A binder for this YwqK family antitoxin, from a toxin-antitoxin system of Brumimicrobium, has to lay helices across β-strands and loops where hydrophobic side chains sit among acids, lysines and a histidine. The chemical problem is to cover the nonpolar surface while giving partners to the polar groups that lose their water along with it. The binder is a helical minibinder of 88 residues. All structures and binding effects described here are computed predictions, and none has been measured.

Target sequence: MKKYLFLVLILMVFTACSEEEKPKRPEVKMEYRPLVTEDDNGKYMEWYPGHKQLKMTGRNNKNGERVGIWKYYSERGVELSITVYNNGLRDGHTVVKYPNGAVHYSGEYLNDEPIGVWKFYNEEGQLIDTKDYSNL

Starting binder sequence: MEEFIRELEELDNSPDISPAESLIVSLLMHIARRIQRDELSLDEIEFFIYELEEYKRQLGRKKEKEGVRLVRAGISILMIAWARKAYQ

The predicted pose of the binder on its target:
């Protein structure tokens, strides 16, 4: 939480009032936090090293297979993609973005296979290509 | 977006609309108007994507082709709304 950083700064300002010999500055203990966790309901969270930015999050079923919405982030916190999974396979819509946050492409999967019309954009948001997988 | 809402309004006023299609149209119009007014948070957009993807699968299993088509269009609109709001 960013609030703890601000609280620490506020406390540093106030240390001048407590005076007396402050021995050493207390050593900051690094709390152990695993970069990957999954809770009892299958909620998956993965962080970049340093625990400052979420890298990926979604939900797993009881077999460890991805289900529902999965999101991926850049190290700078830009949401890079959202993709829908079912039974461990991409099954539903996806949007993938450039690092600058503009949409790169969007489309739909059925069991990891692209289906329907996929749209591709440039970094200025202009549609530059489409590909139609509607071969039913 | 405005073309999608117009299509939904035309379907809503159709004398041939089934009760099931009427429910789908009402839901999608509600969502589309909220997107147009920028009234949905990222969490609400993600919630609707999740629910509509599941509903799409249910409709597909029942071979409700027009319902599937409408829900797919609604999800596509939600995906773009997600990308634009998350960008900002």
């Amino acid at each position: 939480m960013k609030k703890y950083l601000f609280l620490v700064l506020i406390l540093m300002v106030f240390t001048a009032c407590s005076e007396e010999e402050k021995p050493k500055r207390p050593e900051v203990k690094m709390e152990y936090r695993p970069l990957v966790t999954e809770d009892d309901n299958g909620k998956y969270m993965e962080w970049y090293p340093g625990h400052k930015q979420l890298k990926m999050t979604g939900r797993n079923n009881k077999n460890g297979e991805r289900v529902g919405i999965w999101k991926y982030y850049s190290e700078r916190g830009v949401e890079l993609s959202i993709t829908v999974y079912n039974n461990g396979l991409r099954d539903g819509h996806t949007v993938v973005k450039y690092p600058n946050g503009a949409v790169h492409y969007s489309g739909e999967y059925l069991n990891d296979e692209p289906i329907g019309v996929w749209k591709f954009y440039n970094e200025e948001g202009q549609l530059i290509d489409t590909k139609d997988y509607s071969n039913l | 977006m405005e073309e999608f809402i117009r299509e939904l309004e035309e379907l809503d006023n159709s004398p041939d609309i089934s009760p099931a299609e009427s429910l789908i149209v009402s839901l999608l119009m509600h969502i589309a108007r909220r997107i147009q007014r920028d009234e949905l948070s990222l969490d609400e957009i993600e919630f609707f994507i999740y629910e509509l993807e599941e509903y799409k699968r249910q409709l597909g299993r029942k071979k409700e082709k027009e319902g599937v088509r409408l829900v797919r269009a609604g999800i596509s609109i939600l995906m773009i709304a997600w990308a634009r709001k998350a960008y900002q």

The binder meets the target with helices 3 and 4. Every mutation is made in the binder, and each mutant is compared with the template, meaning the best design so far.

The first mutant carries Gly60→Arg in helix 3, where the glycine makes no lasting contact with the target. With this mutation, the target is predicted to find the binder a much tighter partner. Arg60 forms a salt bridge with target Glu108, which already pairs with binder Lys56 and Arg72. Elsewhere, the backbone of binder Ala83 gains a hydrogen bond to target Lys97, and binder Tyr87 leaves target Asn100. The new charge pair probably drives the gain, and replacing a flexible glycine may also steady the helix. This mutant becomes the template.

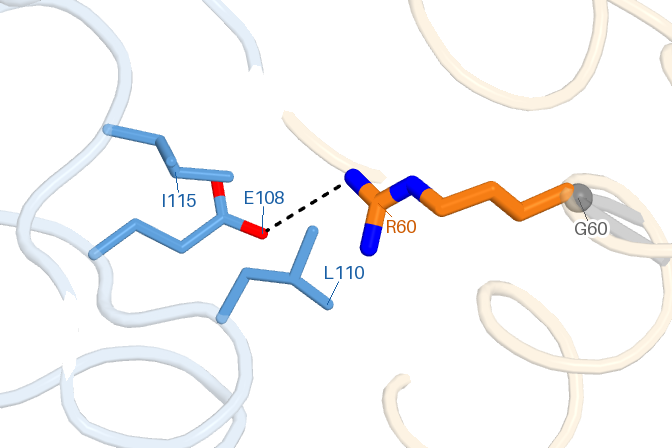
Gly60→Arg with the old binder laid onto the new pose, showing the old residue in gray, the new side chain in orange, and target Glu108, Leu110 and Ile115 in blue. Only one of the repeated predictions is pictured each time, with dashes for its possible hydrogen bonds; a bond that most other predictions lack is treated as absent in the text.

Ile49→Leu changes the branching of a helix 3 side chain that rests against target Ile69. Predicted affinity for this mutant stays about the same. Leu49 keeps that contact and also reaches target Ile82 and Val84, but binder Met79 loses its packing against target Ile82 and His93. The gains and losses seem to cancel, and the template keeps Ile49.

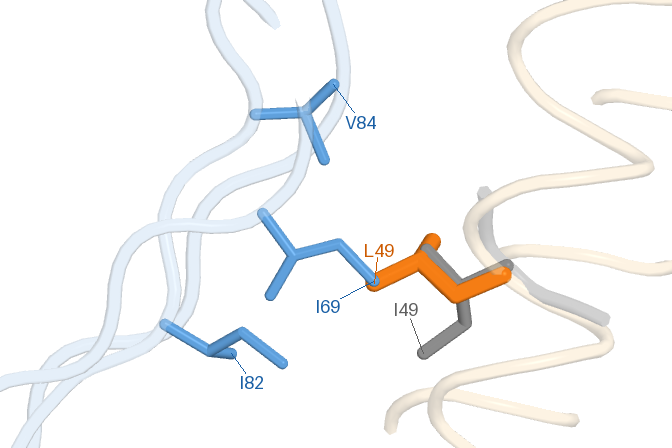
Ile49→Leu, with target Ile69, Ile82 and Val84.

Arg60→Ala cuts the side chain that pairs with target Glu108 back to a methyl group. Carrying it, the modelled complex appears less stable than the template's. Ala60 has no settled contact with the target, and the return of binder Tyr87 to target Asn100 does not make up the loss. Since alanine suits a helix well, the result suggests that arginine contributes through its reach and charge, beyond any effect on the backbone. Arg60 stays.

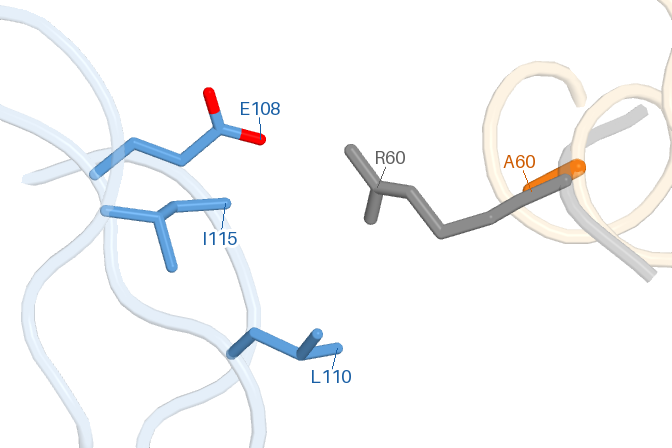
Arg60→Ala, with target Glu108, Leu110 and Ile115.

Lys62→Trp puts a large aromatic ring on helix 3, in place of a lysine that does not engage the target. The target is expected to find this binder an essentially unchanged partner. Trp62 lies against target Lys2 and Lys3, at the N-terminus and outside the main site. Contact with a possibly mobile chain end may be worth little, and the mutation is not kept.

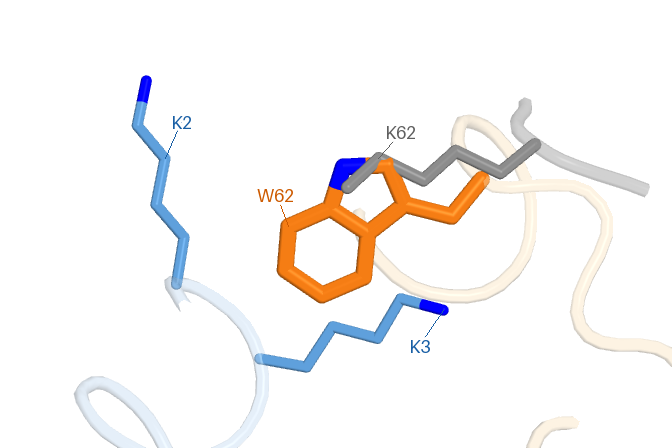
Lys62→Trp, with target Lys2 and Lys3.

Trp82→Arg replaces a helix 4 ring that, in the template, lies across target Glu79, Ser81, Ile82 and Lys97. Predicted affinity goes down sharply. The mutant cannot be placed reliably on the target, so there are no new contacts to read. Arginine could in principle pair with target Glu79, but it gives up the broad indole face and brings positive charge toward target Lys97, either of which may be costly. Trp82 is retained.

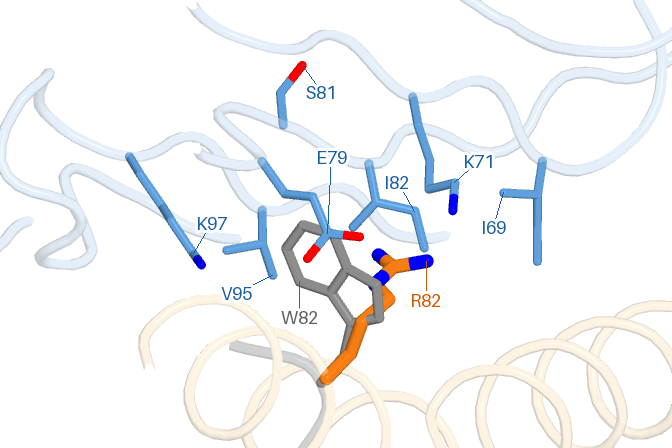
Trp82→Arg laid onto the template's pose, with target Ile69, Lys71, Glu79, Ser81, Ile82, Val95 and Lys97.

Trp82→Tyr offers the same patch of target a smaller aromatic ring with a hydroxyl group. The computed complex appears less stable than with tryptophan. Tyr82 hydrogen-bonds to target Glu79 and still packs against that residue and target Ile82, but no longer covers target Ser81 or Lys97. Binder Met79 picks up target Thr94, and binder Glu46 is no longer close to the like charge of target Glu79. Broad coverage appears to matter more here than an added polar bond, so the template is unchanged.

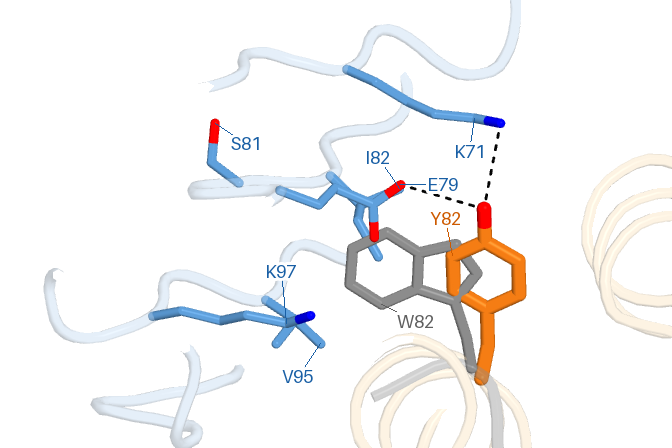
Trp82→Tyr, with target Lys71, Glu79, Ser81, Ile82, Val95 and Lys97.

Glu46→Asp shortens a helix 3 acid that lies along target Lys71 and forms a salt bridge with it, close to target Glu79. If this mutation is built in, the target is predicted to find the binder a far looser partner. No dependable bound arrangement emerges. The charge is preserved, which suggests that the missing methylene is needed to reach and pack against the lysine, although aspartate's lower helix propensity may contribute. Glu46 remains.

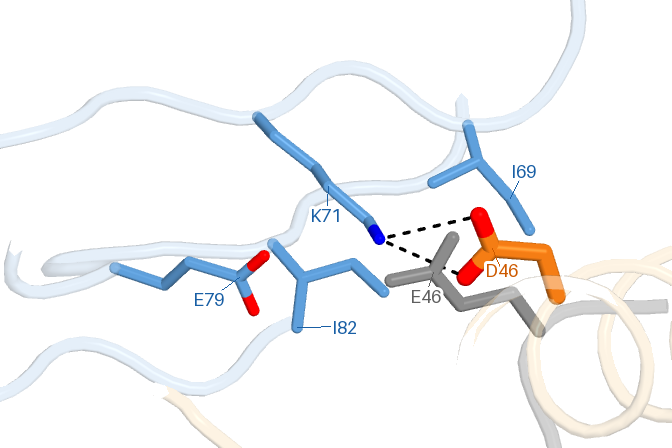
Glu46→Asp, with target Ile69, Lys71, Glu79 and Ile82.

Lys56→Gln puts a neutral amide on helix 3, where the lysine forms a salt bridge with target Glu108. Computed affinity falls steeply, and the binder's position on the target becomes uncertain. Glutamine can hydrogen-bond but cannot make an ion pair. The lysine's particular pairing seems to be needed even with binder Arg60 and Arg72 available to the same acid, and the template keeps it.

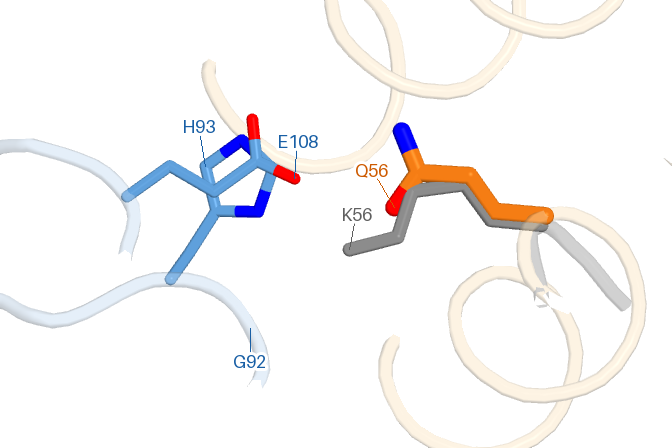
Lys56→Gln laid onto the template's pose, with target Gly92, His93 and Glu108.

Leu27→Ile exchanges isomers in helix 2, at a position with no regular target contact. The modelled complex appears about as stable as the template's. Ile27 also stays clear of the target, and the fold presumably accommodates either shape. The mutation is not carried forward.

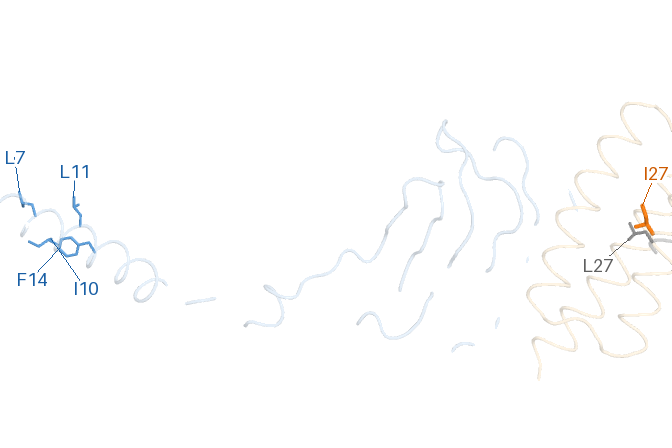
Leu27→Ile, with target Leu7, Ile10, Leu11 and Phe14.

Glu46→Gln keeps the length of the side chain that pairs with target Lys71 while removing its charge. The target is expected to find this mutant a much looser partner, and the prediction settles on no trustworthy binding mode. Any relief from repulsion by target Glu79 seems to be outweighed by losing the salt bridge. Together with the aspartate mutant, this suggests that position 46 needs both length and negative charge, so glutamate stays.

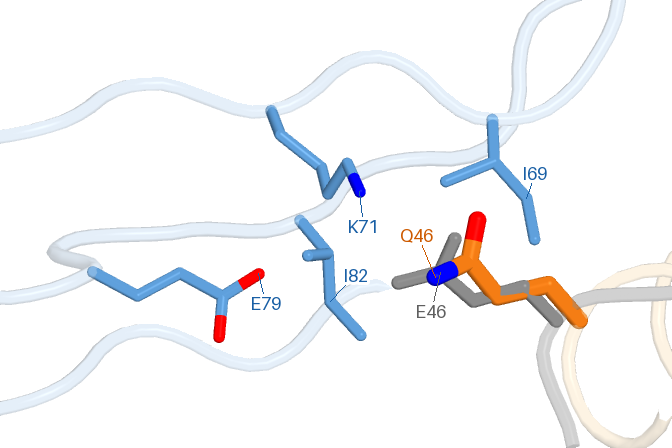
Glu46→Gln, with target Ile69, Lys71, Glu79 and Ile82.

Ile75→Glu introduces an acid on helix 4, where isoleucine presses against target His93. Predicted affinity drops a long way, with no well-defined complex to inspect. A likely reason is that a nonpolar support for the histidine ring gives way to a carboxylate that is costly to strip of water, in a region already holding binder Glu53 and target Glu108. The template retains Ile75.

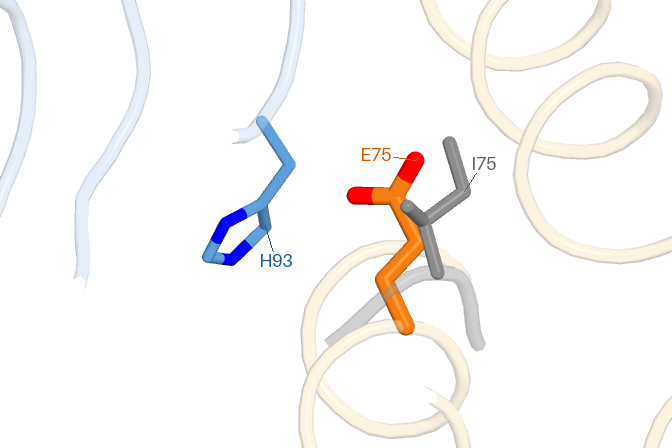
Ile75→Glu, with target His93.

Ala20→Gly removes a helix 2 methyl group that has no consistent partner on the target. Carrying it, the complex is computed to be about as stable as before. The glycine makes no contact either, and any added flexibility seems to matter little at the interface. Ala20 stays.

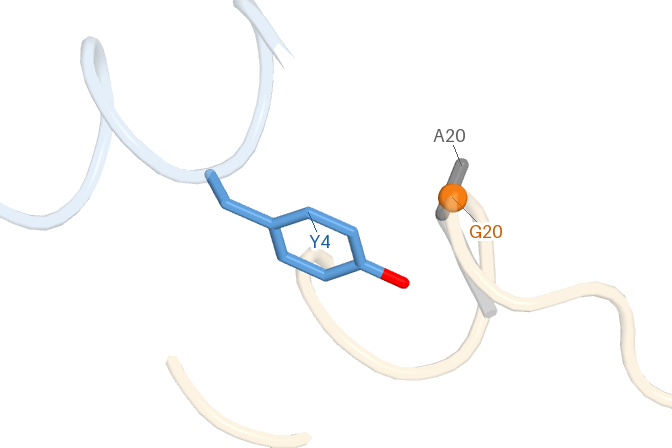
Ala20→Gly, with target Tyr4.

Phe47→Tyr adds a hydroxyl to a helix 3 ring that follows binder Glu46 but does not itself engage the target. The target is predicted to find the binder much the same partner. Tyr47 gains no lasting contact, which probably explains the lack of effect, and the template keeps phenylalanine.

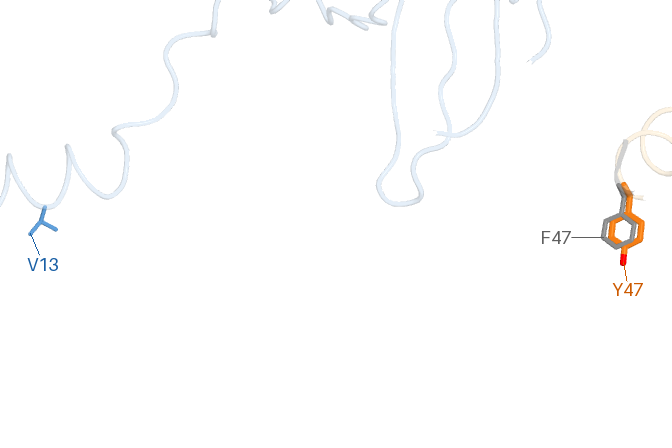
Phe47→Tyr, with target Val13.

Glu53→Leu makes a helix 3 position hydrophobic. The glutamate sits against target Val84 and Gly92 and hydrogen-bonds to the backbone and side chain of target His93, although it lies near the like charge of target Glu108. Predicted affinity goes down heavily, and the mutant has no reliable placement. Leucine could offer packing and remove the repulsion, but its side chain cannot hydrogen-bond. The bonds to the histidine therefore look important for holding the helix in register with the strand. Glu53 is kept.

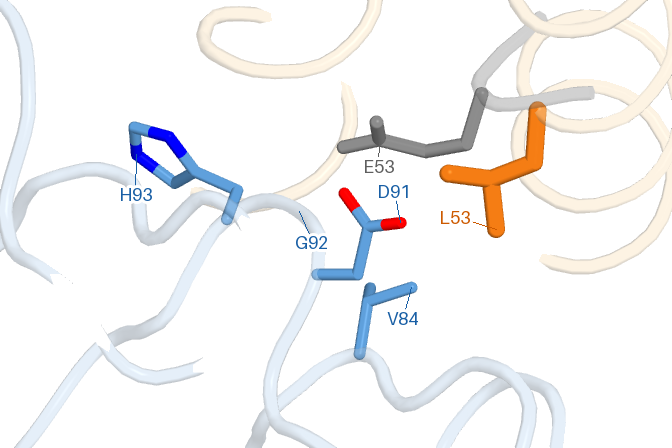
Glu53→Leu, with target Val84, Asp91, Gly92 and His93.

Glu44→Ser replaces a helix 3 acid that makes no sustained contact with the target. The modelled complex appears as stable as the template's, or nearly so. Ser44 is likewise uninvolved, so neither length nor charge seems to matter much here. The mutation is set aside.

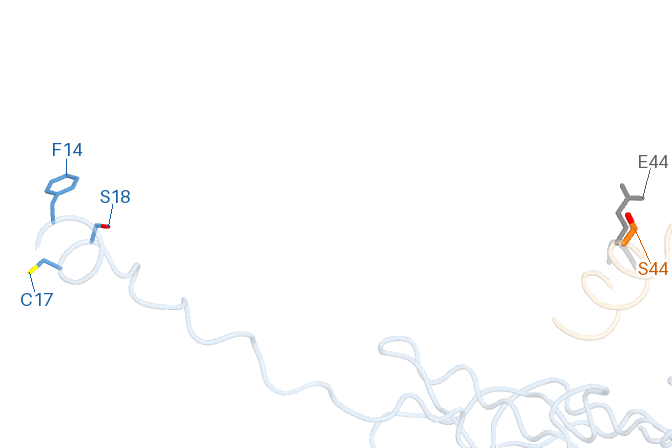
Glu44→Ser, with target Phe14, Cys17 and Ser18.

Ile31→Leu moves a methyl branch in helix 2, on a residue outside the binding contacts. The target is expected to find this binder a largely unchanged partner. Leu31 acquires no target contact and probably fills the same hydrophobic role as isoleucine. The template stays as it is.

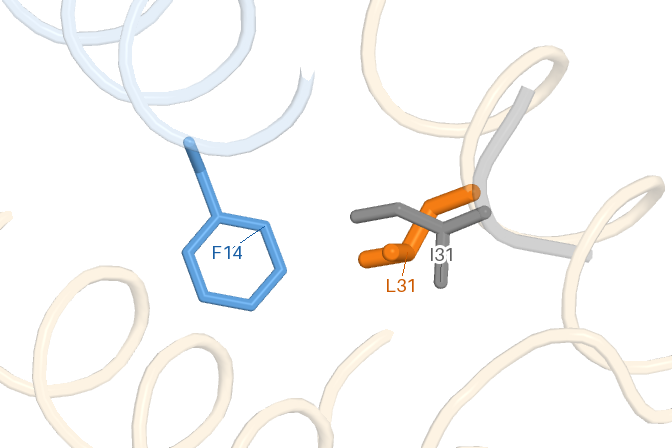
Ile31→Leu, with target Phe14.

Glu51→Gln neutralizes a helix 3 acid that has no persistent contact with the target. Predicted affinity for this mutant goes up. Gln51 has no such contact either, so the contacts do not explain the gain. A longer-range electrostatic effect is possible, though it would have to depend on position, since removing the charge of binder Glu44 makes little difference. This mutant, with Arg60 and Gln51, becomes the template.

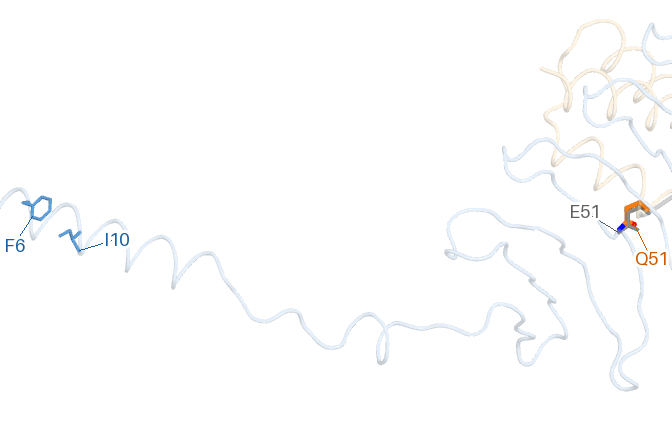
Glu51→Gln, with target Phe6 and Ile10.

Lys56→Arg keeps the positive charge that pairs with target Glu108 and spreads it over a larger group. Carrying it, the modelled complex appears less stable than the template's. Arg56 forms salt bridges with target Asp91 and Glu108, and binder Trp82 gains contact with target Val95, but binder Arg60 loses its bridge to target Glu108. The bulkier side chain may displace its neighbor. Read with the glutamine mutant, this suggests that both lysine's charge and its slim shape count, and Lys56 stays.

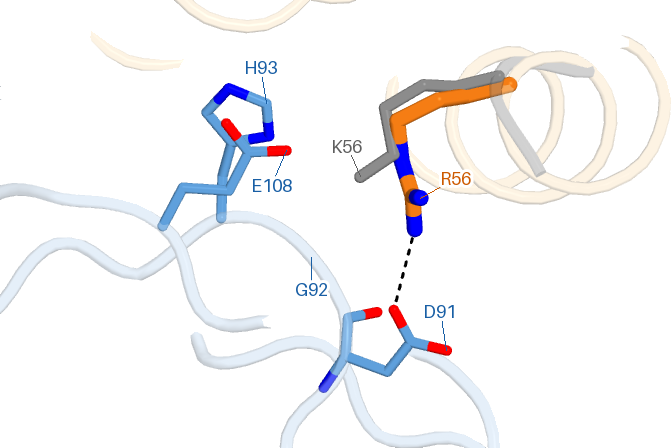
Lys56→Arg, with target Asp91, Gly92, His93 and Glu108.

Ile80→Met places a longer, unbranched side chain on helix 4, where isoleucine has no firm contact with the target. With this mutation, the target is predicted to find the binder a tighter partner. Met80 only grazes target Val103, Ser106 and Tyr121. Binder Tyr87 regains target Asn100, and binder Glu46 is no longer close to the like charge of target Glu79. The benefit may come as much from a small adjustment across the interface as from the methionine's own light contacts. The mutation is kept.

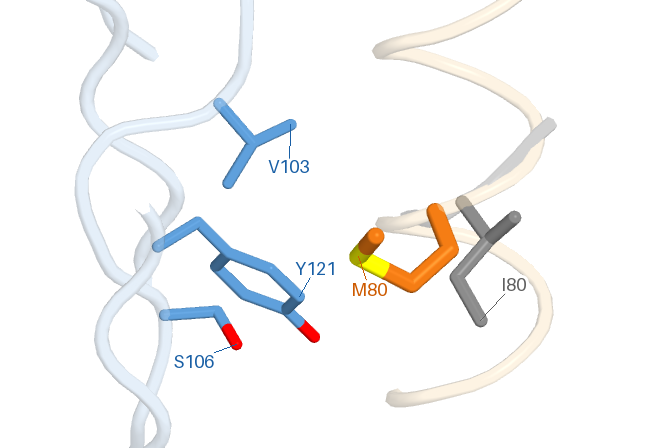
Ile80→Met, with target Val103, Ser106 and Tyr121.

The best design of the series combines Glu51→Gln, Gly60→Arg and Ile80→Met. It is predicted to bind far better than the starting binder, and its interface is modelled with confidence.

Final binder sequence: MEEFIRELEELDNSPDISPAESLIVSLLMHIARRIQRDELSLDEIEFFIYQLEEYKRQLRRKKEKEGVRLVRAGISILMMAWARKAYQ

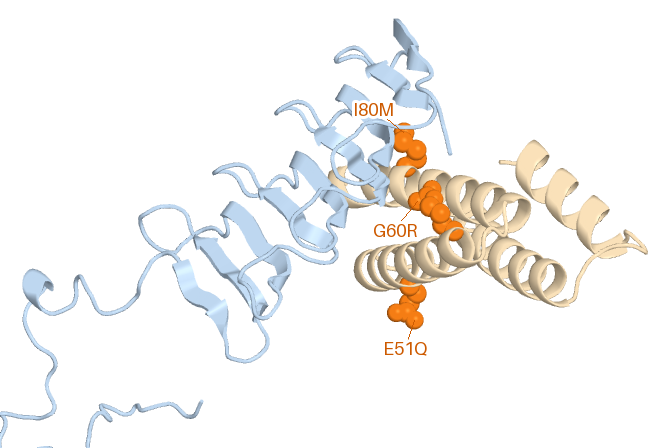
The whole final complex, with the target in pale blue, the binder in pale orange, and binder Gln51, Arg60 and Met80 as orange spheres.

On helix 3, the predictions favor closely fitted polar side chains. Binder position 46 needs glutamate's length and charge for target Lys71, and position 53 needs a hydrogen-bonding group, here glutamate, for target His93. Target Glu108 is best served by lysine at binder position 56 and arginine at 60, alongside binder Arg72. Binder Arg57 pairs with target Asp91, though it and Arg72 are untested by mutation. Either isoleucine or leucine at binder position 49 can cover target Ile69.

On helix 4, the predictions favor nonpolar coverage, with binder Ile75 against target His93 and the broad ring of binder Trp82 over target Glu79, Ser81, Ile82 and Lys97. Between them, the untested binder Met79 lies on target Ile82, His93 and Val95. Methionine is preferred at the edge, at binder position 80, and glutamine at 51 helps without an evident contact. The substitutions tried at binder positions 20, 27, 31, 44, 47 and 62 make little difference. The changes to avoid, on these predictions, are shortening or neutralizing binder Glu46, removing the charge at 56 or 60, enlarging Lys56 to arginine, making position 53 hydrophobic, putting charge at 75 or 82, and shrinking the ring at 82.